Interviewer: The target is an ArsR/SmtB family metalloregulator from Chromohalobacter: MQQHSIRNIAMPINIDKLLRVVANPSRAYILDMLESRGEMNVTEINAELDLSQSALSQHLKPMRDVDAVQTRRASQTIYYRIADDPALRELIEWRRRYRR

The starting minibinder is: SRASNLSGSGRRQFRRIFERVRRQNRTARSRRRARAALKALLVAFFFGSSSEADELLDEFEEEE

Here is the predicted structure of the unmutated complex.
């Protein structure tokens, strides 16, 4: 149970917005990677993808906008992690379990 | 197709997602938008055909 800001704890992600963001193969892959590996910076994420840096940025922005990912700044580096939202976790676990 | 791999517990999990989405989208317009998002999810996650996703969603809507 988190005791941090109300925004992080009390605001479940809107399910419609979440579905639209997650229903993209690149974004689903990014979320799966973040869920399994934990925090990653942009360089680490890009190393695992066959995308241009601009395409990666275009995926990360909508994910931030709906709070599907959270960021943490450490010095001059921004780290991404999957949000702790029950619906989001269920979707990613479901994808992982039944994709193959 | 990949949508045909949804059986047993995977199908039950997607039904729960479907029901959650329908509870939050009560108007005909919002349900059409939600259905489009659920369809895109099925295609993106399982790389299945659009028609197979429609068949599954039609089945769930009939059972409601």
């Amino acid at each position: 149970m988190q005791q941090h800001s109300i925004r992080n704890i009390a605001m479940p992600i809107n399910i419609d917005k979440l579905l639209r963001v997650v229903a993209n193969p690149s974004r689903a892959y990014i979320l799966d990677m973040l869920e399994s590996r934990g925090e990653m910076n942009v360089t680490e994420i890009n190393a695992e993808l066959d995308l241009s840096q601009s395409a990666l940025s275009q995926h990360l922005k909508p994910m931030r906008d709906v709070d599907a990912v959270q960021t943490r700044r450490a010095s001059q580096t921004i780290y991404y992690r999957i949000a702790d939202d029950p619906a989001l976790r269920e979707l990613i676990e479901w994808r992982r379990r039944y994709r193959r | 197709s990949r949508a045909s791999n949804l059986s047993g517990s995977g199908r039950r999990q997607f039904r729960r997602i479907f029901e959650r989405v329908r509870r939050q989208n009560r108007t005909a317009r919002s349900r059409r938008r939600a259905r489009a998002a659920l369809k895109a999810l099925l295609v993106a996650f399982f790389f299945g055909s659009s028609s197979e996703a429609d068949e599954l969603l039609d089945e769930f809507e009939e059972e409601e």

Where do they meet?

Designer: At a mostly helical site. Binder helix 1 lies against target Ile15, Leu91, Trp94 and Tyr98, while helix 2 covers target Leu19, Val22, Ala23 and, again, Trp94. All structures and outcomes here are computed predictions, with nothing measured.

Interviewer: Trial 1 makes the binder mutations Ser9Pro and Ala37Leu. What happens?

Designer: Ser9, in helix 1, hydrogen-bonds to target Tyr98, and Ala37, in helix 2, touches target Leu19. The variant ranks better and becomes the reference, the design that later mutations build on. Pro9 only grazes Tyr98, but Leu37 spans target Asp16, Leu19 and Arg20. The larger side chain plausibly buries more surface, though either mutation could be responsible.

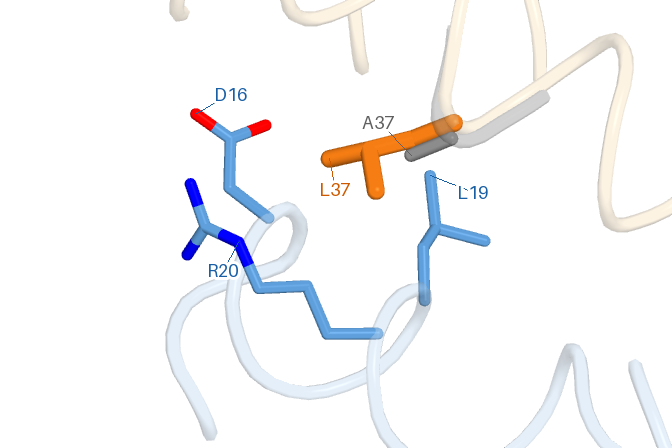
Ala37Leu, with the old side chain gray, the new one orange, and target Asp16, Leu19 and Arg20 blue. These views use one predicted model apiece and draw its polar contacts as dashes; some don't hold up in repeat predictions, and the text doesn't count them.

Interviewer: What about Gln13Ile with Phe46Gly?

Designer: Gln13, in helix 1, touches target Glu90 and Trp94 and hydrogen-bonds to the Glu90 backbone. Loop residue Phe46 rests on target Trp94, Tyr98 and Arg99. This pair scores far above the reference and replaces it. Ile13 meets target Glu90, Trp94 and Tyr98. Gly46 has no lasting contact, but binder Phe47 now reaches Trp94 and Tyr98. Added hydrophobic surface and a more flexible loop may both help.

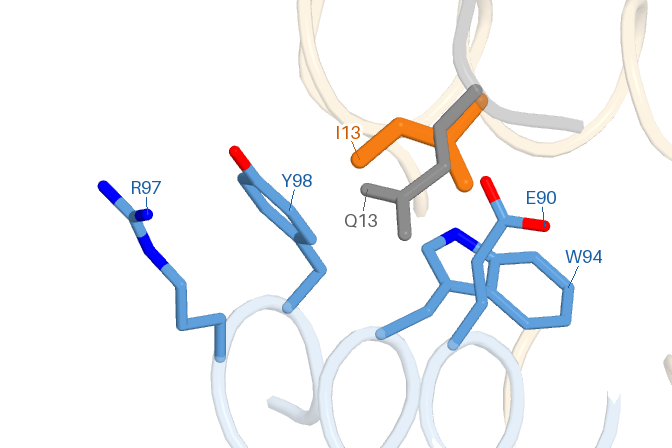
Gln13Ile beside target Glu90, Trp94, Arg97 and Tyr98.

Interviewer: Trial 3 combines Phe14Asn and Phe47His.

Designer: Both rings touch target Trp94, Phe14 from helix 1 and Phe47 from the loop, where it also meets target Tyr98 and Arg99. The variant ranks far worse. Asn14 hydrogen-bonds to target Glu90 and His47 to the Tyr98 backbone, but these bonds apparently cannot replace nonpolar packing around the tryptophan.

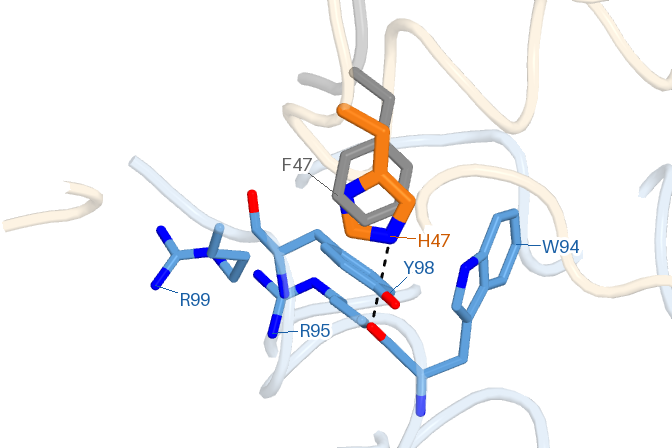
Phe47His with target Trp94, Arg95, Tyr98 and Arg99.

Interviewer: And Ile13Ser with Phe45Asp?

Designer: Ile13 covers target Glu90, Trp94 and Tyr98, while Phe45, in helix 2, sits among target Val22, Ala28, Trp94 and Arg95. The pair is expected to reduce affinity sharply. No reliable bound arrangement emerges, so the new contacts are unknown. Both mutations remove hydrophobic surface, and burying an aspartate's charge is probably costly.

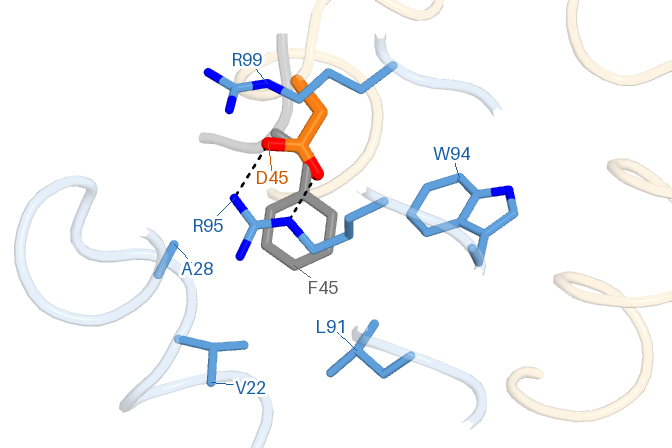
Phe45Asp among target Val22, Ala28, Leu91, Trp94, Arg95 and Arg99.

Interviewer: Trial 5 brings Leu6Ala, Arg20Ile and Leu37His.

Designer: Loop residue Leu6 leans on target Trp94, binder Arg20 in helix 1 brushes target Ala87, and Leu37 covers the target's Asp16, Leu19 and Arg20. The result scores far below the reference, and its placement is uncertain. Losing leucine packing is a reasonable explanation, but the three effects cannot be separated.

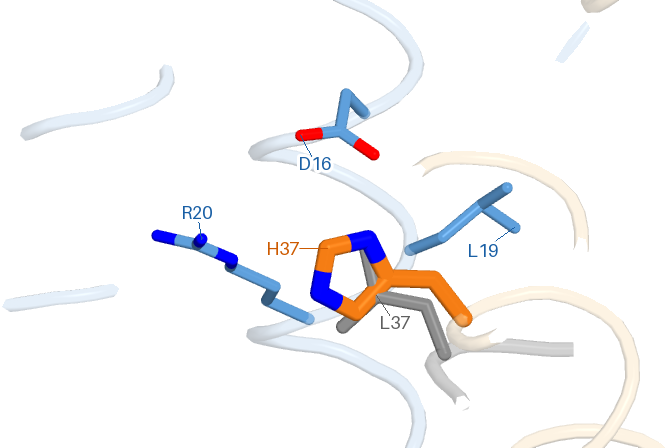
Leu37His facing target Asp16, Leu19 and Arg20.

Interviewer: How do Gly10Ala, Gln24Arg and Phe60Gln fare?

Designer: In helix 1, the Gly10 backbone hydrogen-bonds to target Trp94, and Gln24 touches target Ile15. Phe60, in helix 3, has no stable target partner. Together they are expected to enhance affinity, and all three carry forward. Ala10 keeps the bond and touches target Tyr98, which binder Ile13 releases. Arg24 keeps Ile15 and adds a salt bridge to target Asp16, while Gln60 stays off the interface. The bridge may help, as may alanine's preference for helices.

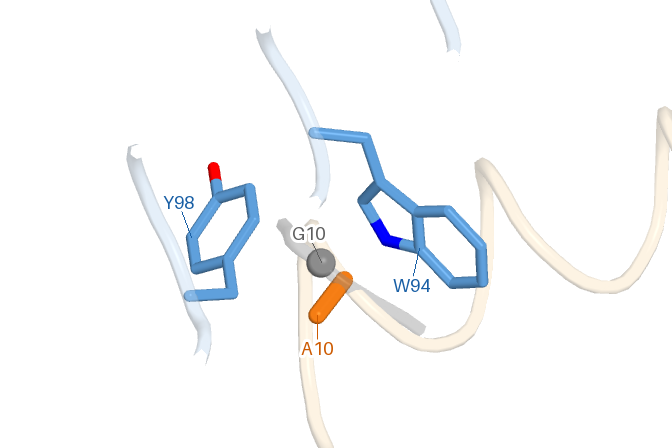
Gly10Ala next to target Trp94 and Tyr98.

Interviewer: Trial 7 is Asn5Gln plus Phe45Arg.

Designer: Asn5, in a loop, makes no consistent contact, whereas Phe45 nestles among target Val22, Ala28, Leu91, Trp94 and Arg95. This ranks far worse, with no dependable binding geometry. I suspect the positive charge in a largely nonpolar pocket, although Gln5 is not tested alone.

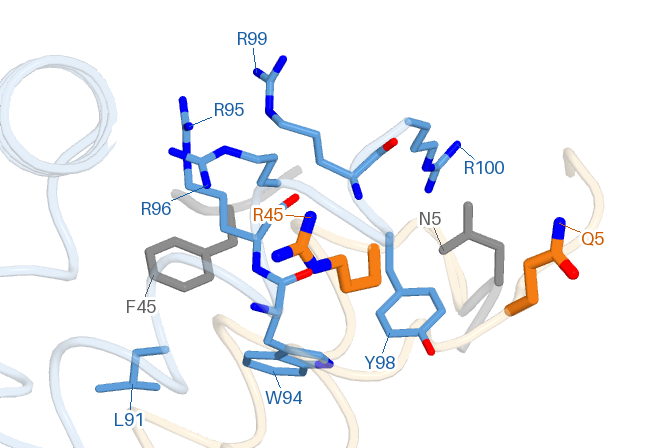
Phe45Arg and Asn5Gln, laid onto the reference's pose, with target Leu91, Trp94, Arg95, Tyr98 and Arg99.

Interviewer: What comes of Leu37Phe and Gly46Asp?

Designer: Leu37 lies across target Asp16, Leu19 and Arg20, and Gly46 just skims target Arg100. The variant falls far below the reference. Phe37 trades Asp16 for target Ala23, and Asp46 forms a salt bridge with target Arg99. Meanwhile, binder Arg16, Ile17 and Val21 lose their respective contacts with target Glu90, Leu91 and Ile15. The mutations may shift helix 1 at a cost the new contacts cannot repay.

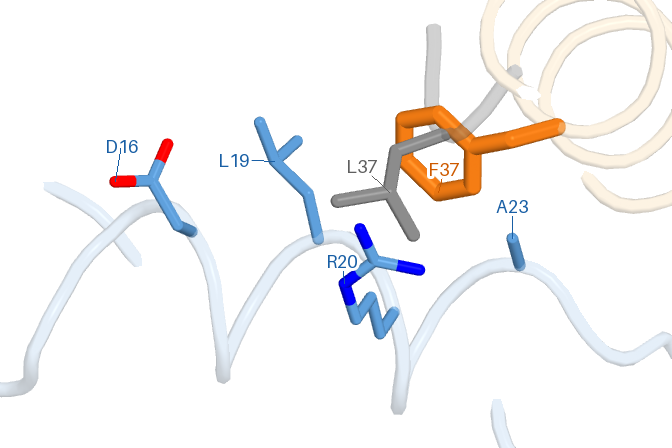
Leu37Phe against target Asp16, Leu19, Arg20 and Ala23.

Interviewer: Trial 9 pairs Ala10Phe with Asn25Arg.

Designer: Ala10 has its backbone bond to target Trp94 and touches Tyr98, while loop residue Asn25 hydrogen-bonds to target Asp16. The ranking is essentially unchanged, so the reference stays. Phe10 lies against both target rings. Arg25 forms a salt bridge with Asp16, but binder Arg24 loses its own bridge and its contact with target Ile15. Gains and losses seem to cancel.

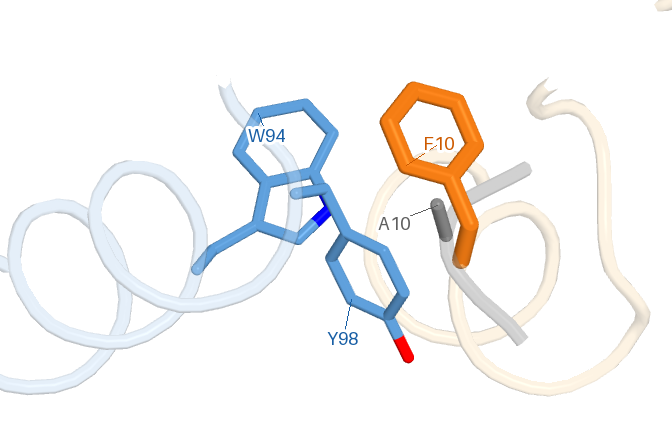
Ala10Phe alongside target Trp94 and Tyr98.

Interviewer: And Arg24Lys together with Leu37Phe?

Designer: Arg24 touches target Ile15 and pairs with target Asp16, beside the patch Leu37 covers. Predicted affinity is greatly reduced, and the complex is too uncertain to read. Both variants containing Phe37 do badly, suggesting that a ring fits poorly there, though lysine may also be an imperfect substitute for arginine.

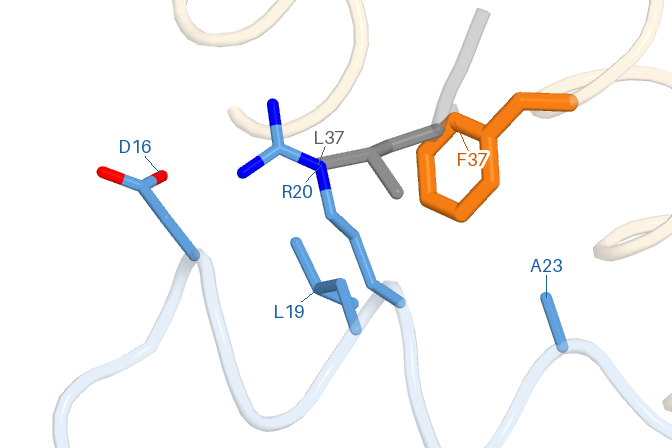
Leu37Phe near target Asp16, Leu19, Arg20 and Ala23.

Interviewer: Trial 11 has Ile17Tyr and Phe45Gln.

Designer: Ile17, in helix 1, contacts target Leu91 and Trp94, which also line the pocket holding Phe45. The design ranks far worse and finds no convincing position on the target. Tyrosine may crowd this shared surface, while glutamine probably fills the pocket poorly.

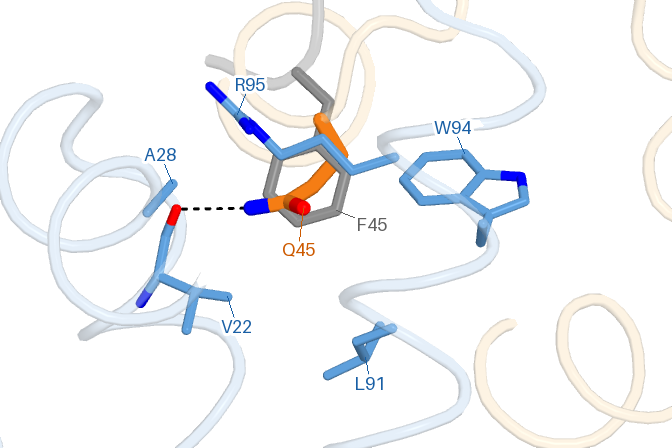
Phe45Gln amid target Val22, Ala28, Leu91, Trp94 and Arg95.

Interviewer: What do Asn5Ser and Leu41Arg do?

Designer: Asn5 has no regular partner, but Leu41, in helix 2, touches target Leu19, Ala23, Leu91 and Trp94. A large reduction in affinity is expected, and no trustworthy contacts can be assigned. Leu41 links both sides of the hydrophobic site, so a charge there is the likelier cause.

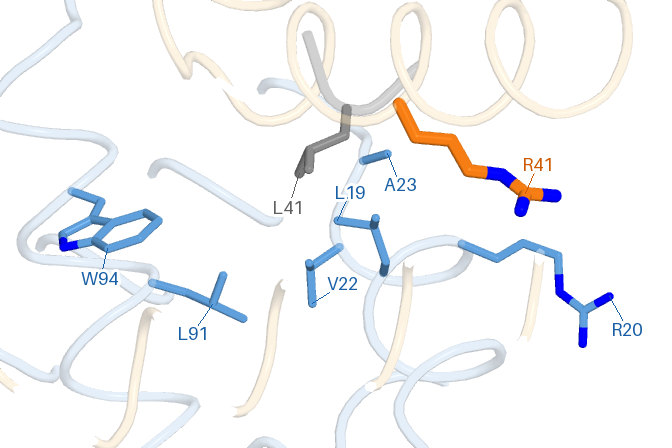
Leu41Arg with target Leu19, Arg20, Val22, Ala23, Leu91 and Trp94.

Interviewer: Trial 13 makes Arg20Met and Leu37Lys.

Designer: In this reference, binder Arg20 rests on target Ile15, and Leu37 on target Asp16, Leu19 and Arg20. The pair scores far below it. Met20 retains Ile15, but Lys37 holds only Leu19, and binder Leu41 loses target Leu91. Thinner packing could explain this, perhaps with repulsion between the lysine and the target's Arg20.

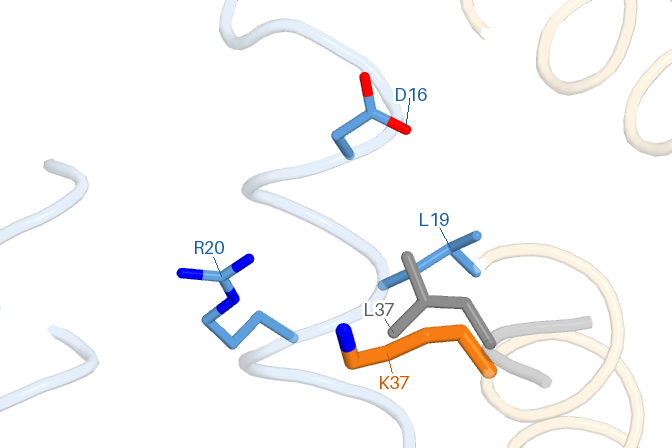
Leu37Lys beside target Asp16, Leu19 and Arg20.

Interviewer: How about Phe14Asp with Glu52Ile?

Designer: Phe14 presses against target Trp94, while Glu52, in helix 3, has no persistent contact. This variant ranks far worse, without a well-defined complex. As with asparagine at position 14, a small polar group probably cannot stand in for the ring, though Ile52 could also affect the binder's fold.

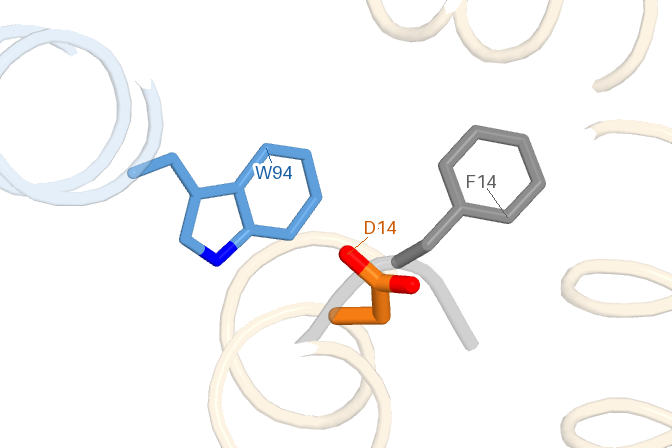
Phe14Asp and target Trp94.

Interviewer: Trial 15 combines Leu6Val and Leu42Gln.

Designer: Leu6 sits against target Trp94, which Leu42, in helix 2, only brushes. The pair is expected to reduce affinity greatly, and how it would dock is unclear. Those modest contacts do not explain so large an effect. Possibly the leucines also support the binder's own structure.

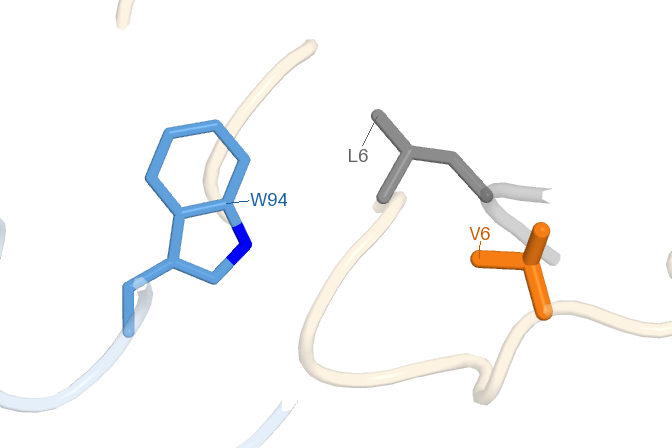
Leu6Val, laid onto the reference's pose, near target Trp94.

Interviewer: And Asn25Tyr with Phe45Gln?

Designer: Asn25 hydrogen-bonds to target Asp16, and Phe45 fills the pocket between target Val22 and Trp94. The variant scores far below the reference. Tyr25 still bonds to Asp16, and Gln45 hydrogen-bonds to target Arg95 and the Val22 backbone. However, position 45 loses target Ala28 and Leu91, and binder Arg24 loses its salt bridge. Again, extra hydrogen bonds seem a poor exchange for hydrophobic burial.

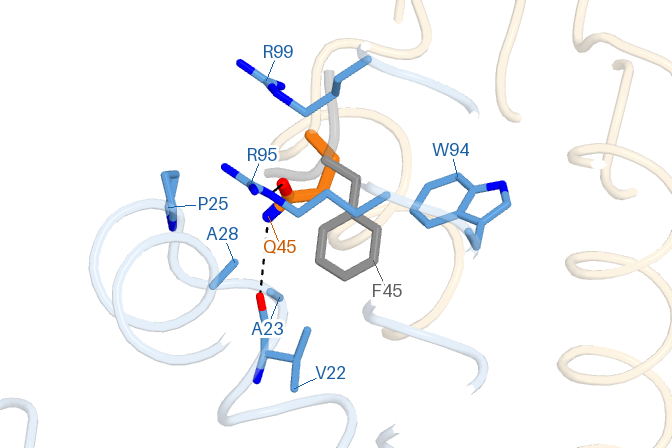
Phe45Gln with target Val22, Ala23, Pro25, Ala28, Trp94, Arg95 and Arg99.

Interviewer: Which design ranks best overall?

Designer: The one from trial 6, which scores far above the start and has a confidently predicted interface. It carries Ser9Pro, Gly10Ala, Gln13Ile, Gln24Arg, Ala37Leu, Phe46Gly and Phe60Gln: SRASNLSGPARRIFRRIFERVRRRNRTARSRRRARALLKALLVAFGFGSSSEADELLDEQEEEE

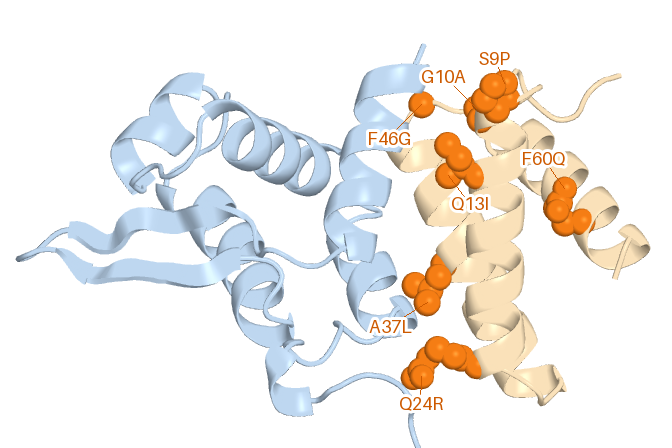
The final complex, with the target pale blue, the binder pale orange, and side chains that differ from the start as orange spheres.

Interviewer: So what does this target want from a binder?

Designer: The predictions favor hydrophobic cover around target Trp94, supplied by binder Leu6, Ile13, Phe14, Ile17 and Phe47, with glycine at 46. On helix 2 they favor Leu41 across the centre, Phe45 in the pocket by target Val22 and Ala28, and leucine at 37 over target Leu19. Variants with histidine, phenylalanine or lysine at 37 all rank far worse. Position 10 appears to accept alanine or phenylalanine.

Polar residues are favored at the edges, where binder Arg24 and Asn25 meet target Asp16, and binder Arg16 meets target Glu90. Because the mutations come in groups, each preference is an inference. The most consistent warning in the predictions is against charged or polar replacements at 14, 37 and 45, and probably 41, even where they offer new hydrogen bonds.